Mutating a minibinder against an Adlercreutzia HEPN domain protein

The target was a HEPN domain-containing protein from Adlercreutzia.

Target sequence: MNSDPDYLGGQASFHAQQRAEKYAKAVALEVLGSYGRTHQIDDLIEAVAQAKEIEVPEEILDHAAQLSAYVTMARYPAGFEISAEDAREAIAYSDEVVGFLVDIGFGKILGMEGE

Starting binder: SPESAAERELRLLAELASGFSPRAKRGYFTVLEKRVEKAESPEELERLRQKARALFANDPELQDRFEEVLEARQ

Structure prediction before any mutation:
Amino acid sequence: MNSDPDYLGGQASFHAQQRAEKYAKAVALEVLGSYGRTHQIDDLIEAVAQAKEIEVPEEILDHAAQLSAYVTMARYPAGFEISAEDAREAIAYSDEVVGFLVDIGFGKILGMEGE
Amino acid sequence: SPESAAERELRLLAELASGFSPRAKRGYFTVLEKRVEKAESPEELERLRQKARALFANDPELQDRFEEVLEARQ
């Protein structure tokens, strides 16, 4: 029953978004001392970037927003199924977003601040 | 008459979407647009139309743009 490829895609998309959200909150706590009440990854990225006077590539913010849309659609009863292709995209966006978050938030600590 | 389950779900989606930023709405538009391109039936297209109406209830421009996406599918 849960072997439907689209059902598995929803789980993968959810985990991809959860990973990115956890990193965004961790970076916001480190940089800002809090993340407030928002669960929107793009808002957290913008807030951290603003505090550090870093410009955020527009595609990073757009991909973070698409990542959140996948989760809302997958978990909301009126939503739609997430395909395997959508899940692969969500995973790629999650990796990209997490990489950016690490660079702007922890780069100095890790000695990996982006160039 | 009491609201159907489907009507309630669409209303709750519209309430959630009322707090979305323009970028969040664009993210949803992009995801829905991909589903229109892959839709295999008129019934699926109609469900996507109803979701878009709920998501963009307070954004007539996005509603109109989504209708254009649906029309291009024909």
């Amino acid at each position: 029953m849960n072997s439907d490829p689209d059902y598995l895609g929803g789980q993968a998309s959810f985990h991809a978004q959860q990973r990115a959200e956890k990193y965004a909150k961790a970076v916001a706590l480190e940089v800002l001392g809090s993340y407030g009440r928002t669960h929107q990854i793009d808002d957290l990225i913008e807030a951290v970037a603003q505090a550090k006077e870093i410009e955020v590539p527009e595609e990073i913010l757009d991909h973070a927003a698409q990542l959140s849309a996948y989760v809302t659609m997958a978990r909301y009863p009126a939503g739609f199924e997430i395909s395997a292709e959508d899940a692969r995209e969500a995973i790629a966006y999650s990796d990209e977003v997490v990489g950016f978050l690490v660079d702007i938030g922890f780069g100095k600590i890790l000695g990996m601040e982006g160039e | 008459s009491p609201e159907s389950a489907a009507e309630r779900e669409l209303r709750l989606l519209a309430e959630l979407a009322s707090g979305f930023s323009p970028r969040a709405k664009r993210g949803y538009f992009t995801v829905l647009e991909k589903r229109v391109e892959k839709a295999e039936s008129p019934e699926e297209l109609e469900r996507l139309r109803q979701k878009a109406r709920a998501l963009f209830a307070n954004d007539p421009e996005l509603q109109d743009r989504f209708e254009e996406v649906l029309e291009a599918r024909q």

The structures and binding effects described here, however plausible, were computed and not measured.

The first variant, Y28H, greatly improved the modelled interface. On the binder's second helix, tyrosine had rested against target A69, T72 and M73 and hydrogen-bonded to T72. Histidine kept that bond and the A69 contact, so a smaller polar ring may simply have fitted better. This became the current lead, the design on which new variants were built and against which they were judged.

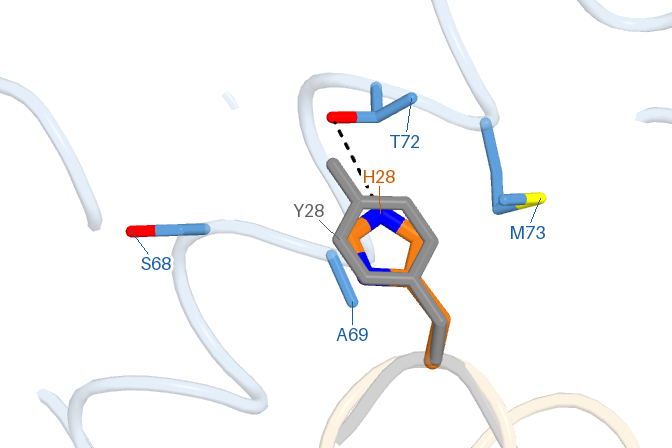
Y28H beside target A69, T72 and M73, with the old side chain gray, the new one orange and target residues blue. The close-ups each come from a single predicted structure, whose polar contacts are dashed; only those that persist from model to model count as bonds in the text.

G27K + K51I was predicted to destabilize the complex. Lysine at 27 reached target D62, A65 and Q66, where glycine had made little contact. On the third helix, isoleucine at 51 kept target F80 but lost M73, P77 and a hydrogen bond to the Y76 backbone. Either mutation could have been responsible.

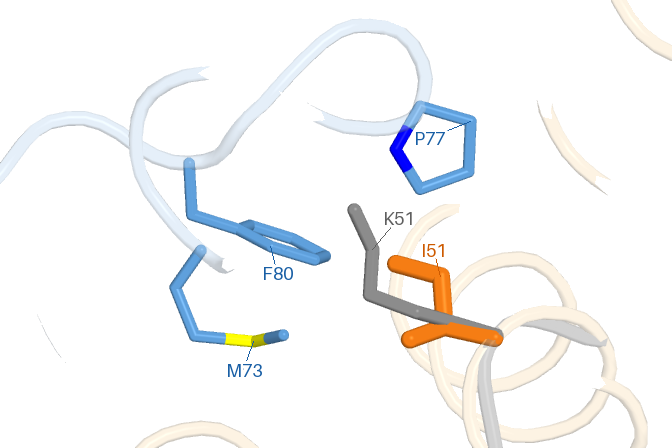
K51I near target M73, P77 and F80, with the old binder laid onto the new pose.

With G27R alone, predicted affinity decreased sharply. Arginine lay against target D62, A65 and Q66 and hydrogen-bonded to Q66, but binder T30 and K34 both lost their hold on that glutamine. A long side chain here probably displaced its neighbors' interactions.

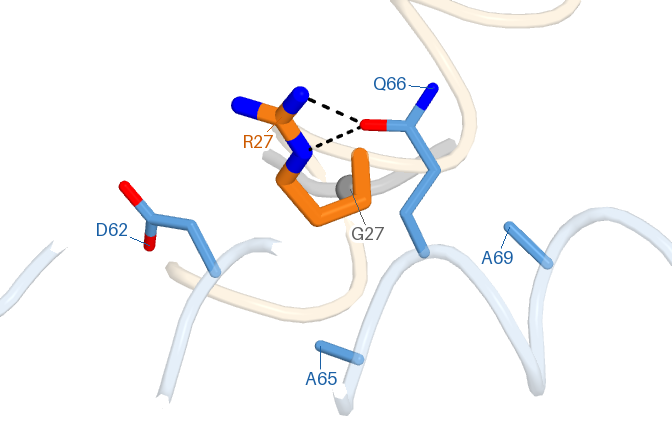
G27R with target D62, A65, Q66 and A69.

R35Y was predicted to be helpful and became the current lead. On the second helix, tyrosine kept arginine's hydrogen bond to the target's E81 backbone, swapped the D86 salt bridge for a hydrogen bond, and touched M73 instead of F80. The binder's first helix also gained contacts with target T72, Y76 and P77, so the benefit may have come partly from a shift in pose.

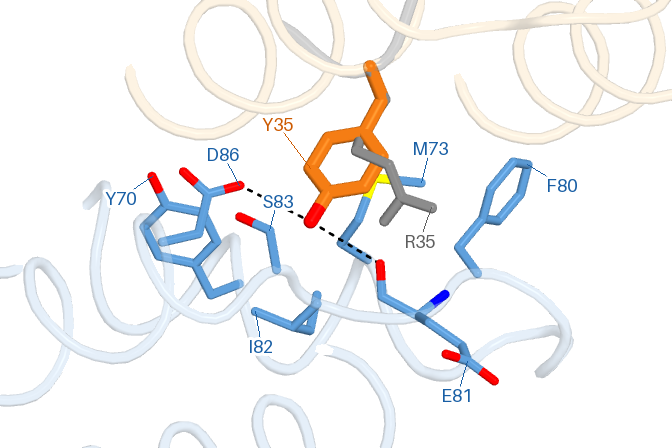
R35Y among target M73, F80, E81 and D86, with the old binder laid onto the new pose.

Predicted affinity increased with G27A + Y35K, and both mutations went into the current lead. Alanine's methyl group settled against target A65 and Q66, more contact than glycine had offered, and alanine also generally favors a helix. Lysine at 35 kept the E81 backbone bond while recovering the F80 contact and D86 salt bridge. The gain could not be assigned to either alone.

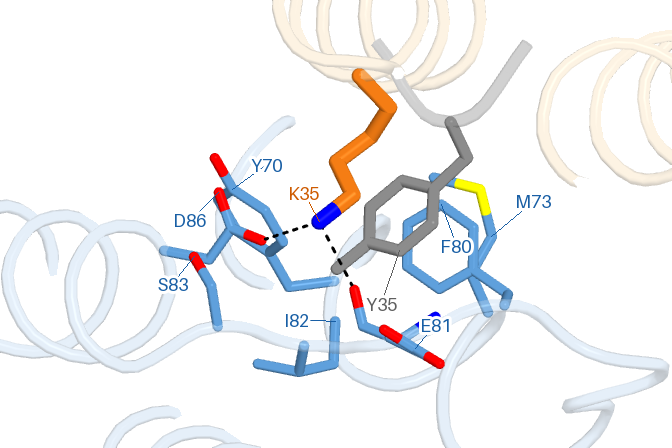
Y35K with target M73, F80, E81 and D86.

The modelled interface deteriorated with A24Y + K38R, both on the second helix. Tyrosine met target A65 and S68, where alanine had no consistent partner, and arginine preserved lysine's salt bridges to target E85 and D86. Binder R47 lost its bond to the target's G79 backbone, but the contacts offered no clear explanation.

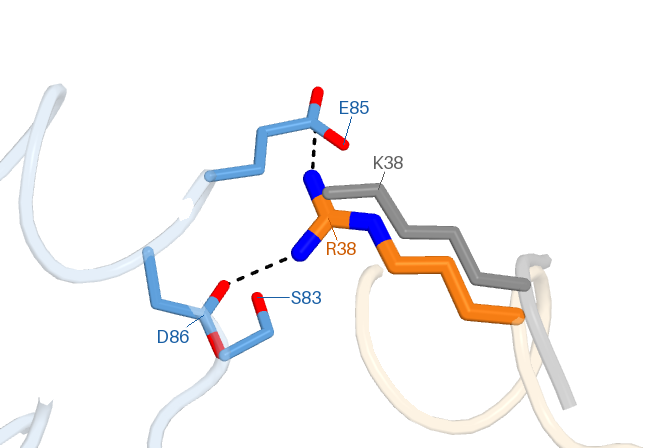
K38R beside target S83, E85 and D86.

K34M was predicted to be very harmful. This second-helix lysine had hydrogen-bonded to target Q66 and Y93 and formed a salt bridge with E89, whereas methionine only grazed Y70 and E89. As the two are similar in length, the charged amino group was probably what mattered.

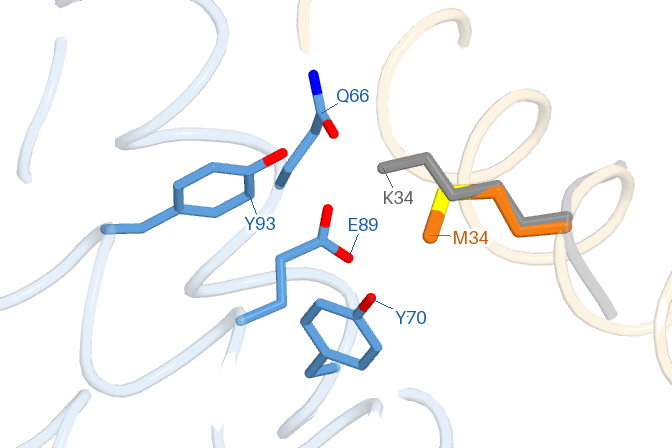
K34M with target Q66, Y70, E89 and Y93.

For L13Q, predicted affinity was lower. Leucine on the first helix had leaned against target Y76. Glutamine bonded to that residue's backbone instead, and binder L16 lost its Y76 contact too. A hydrogen bond was apparently a poor trade for the leucines' nonpolar cover.

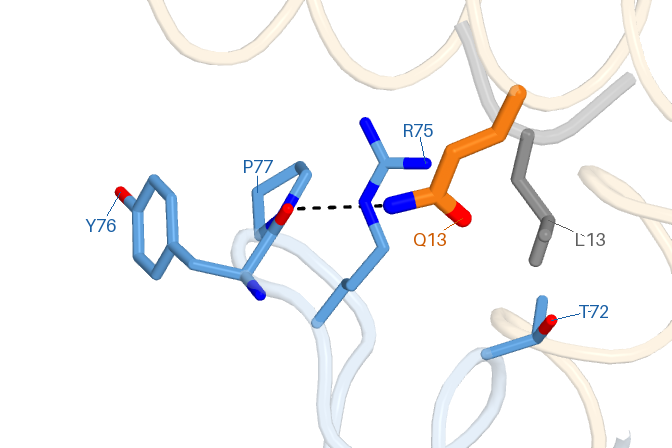
L13Q near target T72, Y76 and P77.

H28V was predicted to destabilize the complex severely. Histidine in the current lead spanned target A69, T72 and M73, but valine scarcely reached A69. Smaller was therefore not always better here: the site seemed to need a side chain long enough to reach T72.

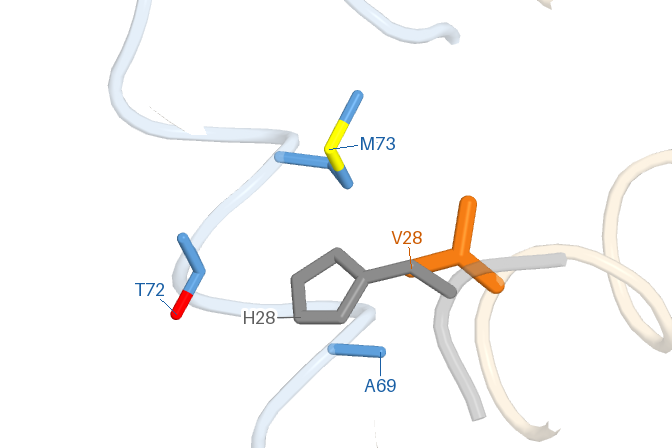
H28V facing target A69, T72 and M73.

E9S + A24Y lowered predicted affinity. On the first helix, serine kept glutamate's contact with target P77 but lost its hydrogen bond to the A78 backbone. Tyrosine at 24 added contacts with target Q40, A65 and S68. Both pairings containing A24Y had fared worse, which cast suspicion on it without isolating it.

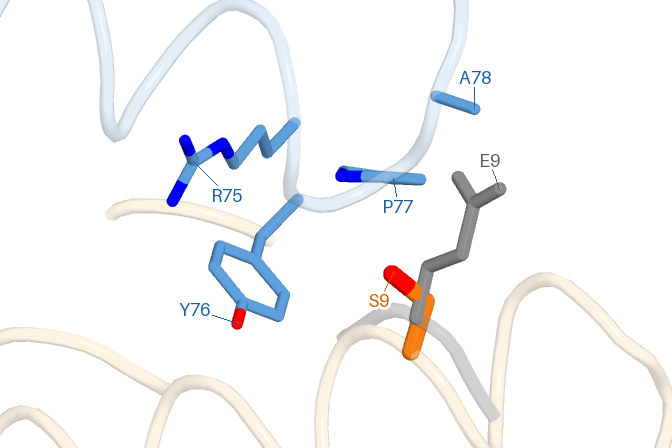
E9S beside target Y76, P77 and A78.

L16Y made the modelled interface deteriorate. The first-helix leucine had touched target Y76, while tyrosine lay against T72 instead. Binder R47 and K51 also lost backbone hydrogen bonds to target G79 and P77, suggesting that the larger ring disturbed how that loop was held.

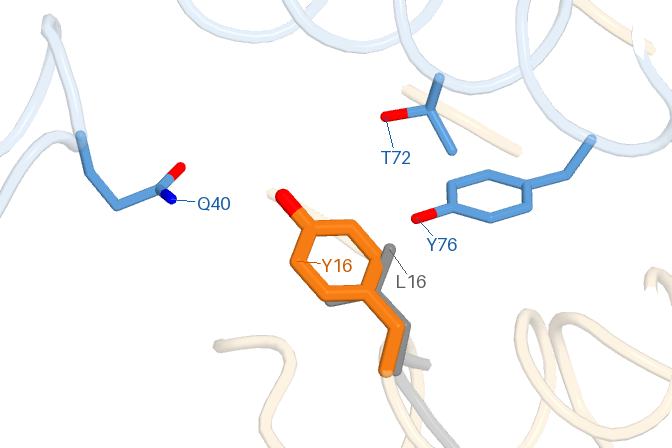
L16Y with target Q40, T72 and Y76.

E9Q was predicted to be harmless, though with no clear gain, so the current lead kept glutamate. Glutamine preserved both the contact with target P77 and the A78 backbone bond. Reach and hydrogen bonding seemed to count for more here than negative charge.

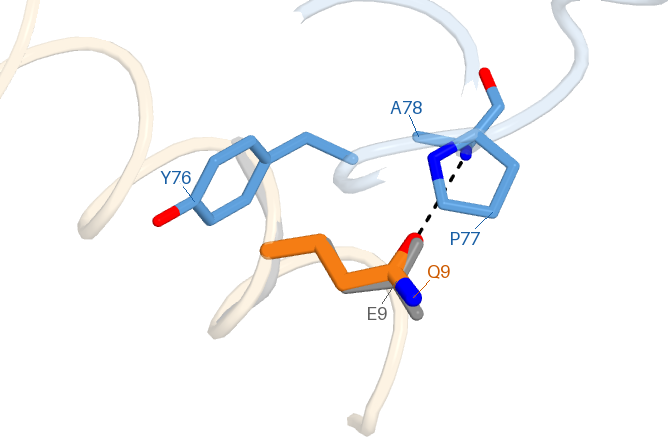
E9Q next to target Y76, P77 and A78.

Predicted affinity decreased with E9A + K38Y. Alanine touched target Y76 and P77 but could not bond to A78. Tyrosine at 38 gave up the salt bridges to target E85 and D86 and merely brushed E85. Either polar loss could have accounted for the result.

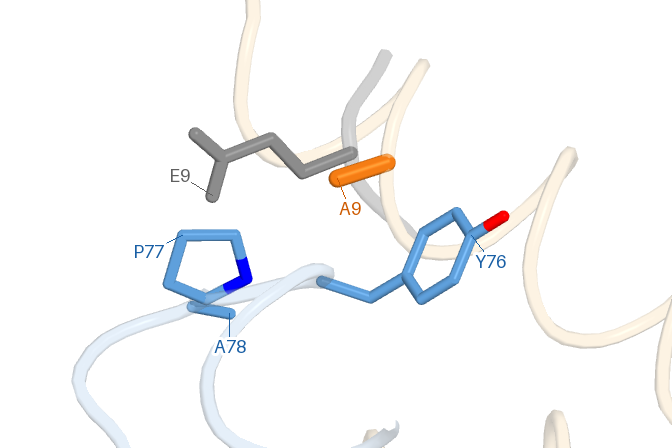
E9A near target Y76, P77 and A78.

L13Y was predicted to be harmful. Tyrosine kept leucine's contact with target Y76, added M73 and hydrogen-bonded to both backbones. However, binder H28 lost target T72, and binder R47 and K51 lost their bonds to G79 and P77. As with glutamine here, new hydrogen bonds seemed to come at the expense of contacts elsewhere.

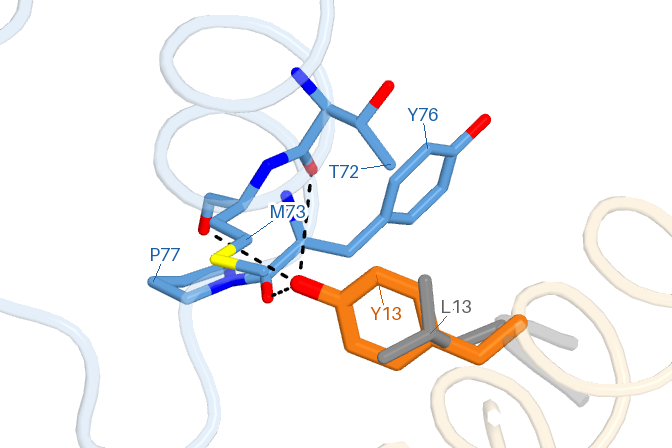
L13Y with target T72, M73, Y76 and P77.

With L12Y, predicted affinity was lower. Both side chains at this first-helix position rested against target Y76, so the ring found no new partner. Meanwhile binder L16 lost Y76, and binder K34 and R47 lost hydrogen bonds to target Y93 and G79. The extra bulk may have nudged the binder out of place.

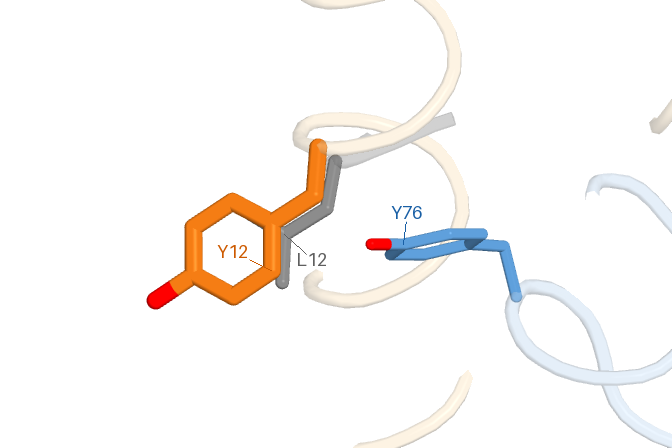
L12Y against target Y76.

E9N + K38M was predicted to destabilize the complex. Asparagine, shorter than glutamate or glutamine, touched target P77 but missed the A78 backbone. Uncharged methionine lost the salt bridges to target E85 and D86 and only skimmed S83. The two effects could not be separated.

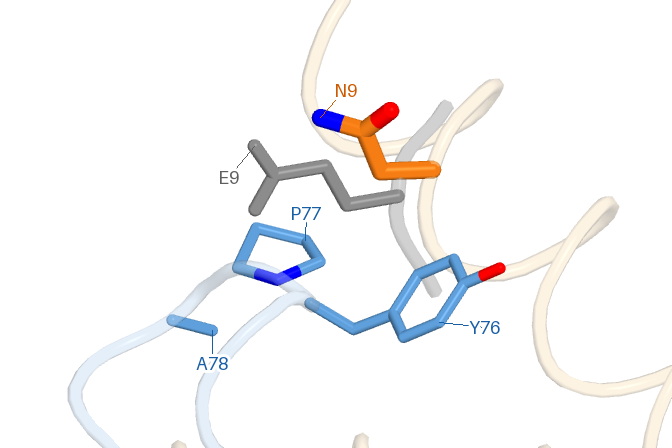
E9N beside target Y76, P77 and A78.

The modelled interface deteriorated badly with A27K + T30Y. Lysine extended beyond alanine's partners to target D62 without forming a salt bridge, and tyrosine touched target Q66 just as threonine had. Binder V31 lost Q66, and binder R23 lost its salt bridge to D42. Crowding at 27 would fit the earlier lysine and arginine results, though T30Y may have contributed.

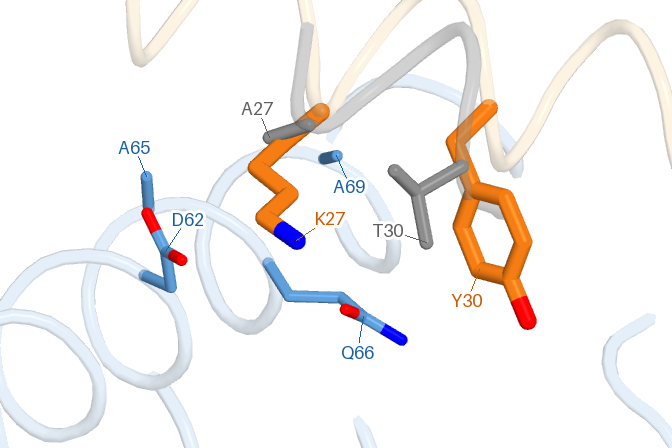
A27K + T30Y with target D62, A65, Q66 and A69.

V31F + K34H brought a large decrease in predicted affinity. Phenylalanine retained valine's contacts with target Y70 and M73 and traded Q66 for I82 and D86. Histidine kept none of lysine's bonds to target Q66, Y93 and E89. Given the K34M result, losing lysine was a likely cause, leaving the effect of V31F unknown.

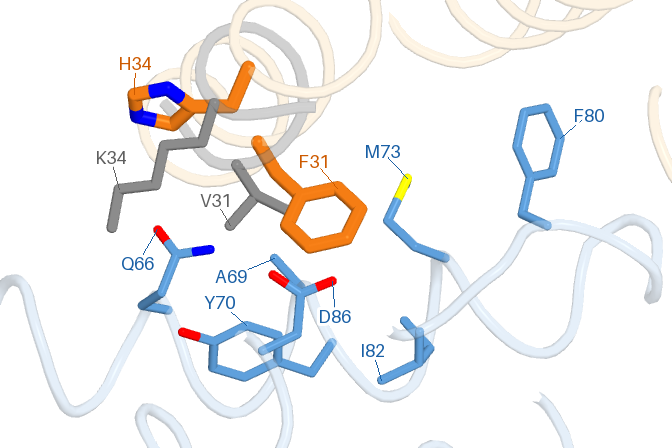
V31F + K34H among target Q66, Y70, M73, I82 and D86.

R23Y was predicted to be strongly harmful. This second-helix arginine had formed salt bridges with target D42, E58 and D62 while lying along L61 and A65. Tyrosine touched L61 and D62 but had no positive charge, which this acidic patch probably required.

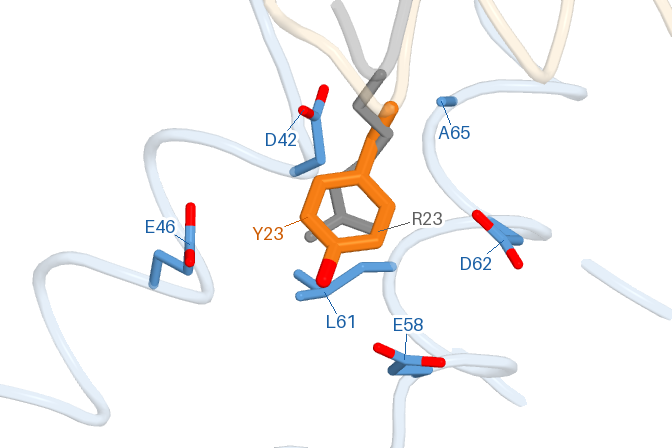
R23Y with target D42, E58, L61, D62 and A65.

The best design overall came from the G27A + Y35K variant and differed from the start by G27A + Y28H + R35K. Its modelled interface was confidently predicted and greatly improved over the starting one.

Final binder: SPESAAERELRLLAELASGFSPRAKRAHFTVLEKKVEKAESPEELERLRQKARALFANDPELQDRFEEVLEARQ

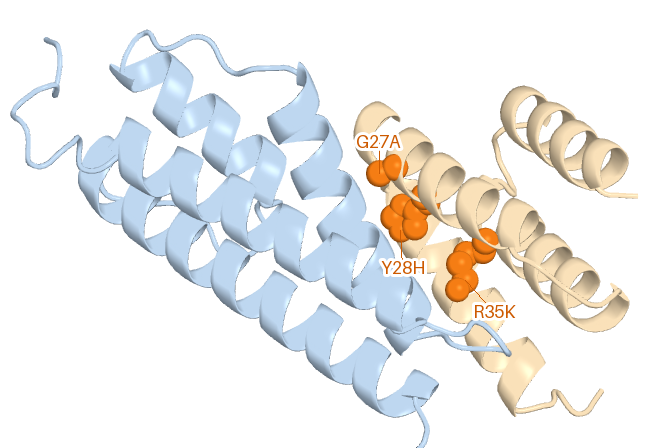
The final complex, with the target pale blue, the binder pale orange and side chains that differ from the start as orange spheres.

For this target, the predictions favored a second helix that presented positive charges to acidic patches. The strongest evidence was for binder R23, facing target D42, E58 and D62, and binder K34, facing Q66, E89 and Y93. Lysine at 38, facing target E85 and D86, also looked worth keeping, although it was only changed in pairs. Position 35 was more tolerant, with arginine, tyrosine and lysine all bonding to the target's E81 backbone.

Between those charges, they favored a close fit: alanine at binder position 27 against target A65 and Q66, and histidine at 28 against A69, T72 and M73. On the first helix, they preferred leucines at 12, 13 and 16 against target Y76, with glutamate or glutamine at 9 reaching the A78 backbone. Binder R47 and K51 hydrogen-bonded to the backbone of the same target loop, though neither was tested alone.

The changes the predictions argued against were removing the charge at binder 23 or 34, long side chains at 27, valine at 28, glutamine at 13, and tyrosine in place of any of those leucines. Added contacts often failed to help when existing ones were lost elsewhere.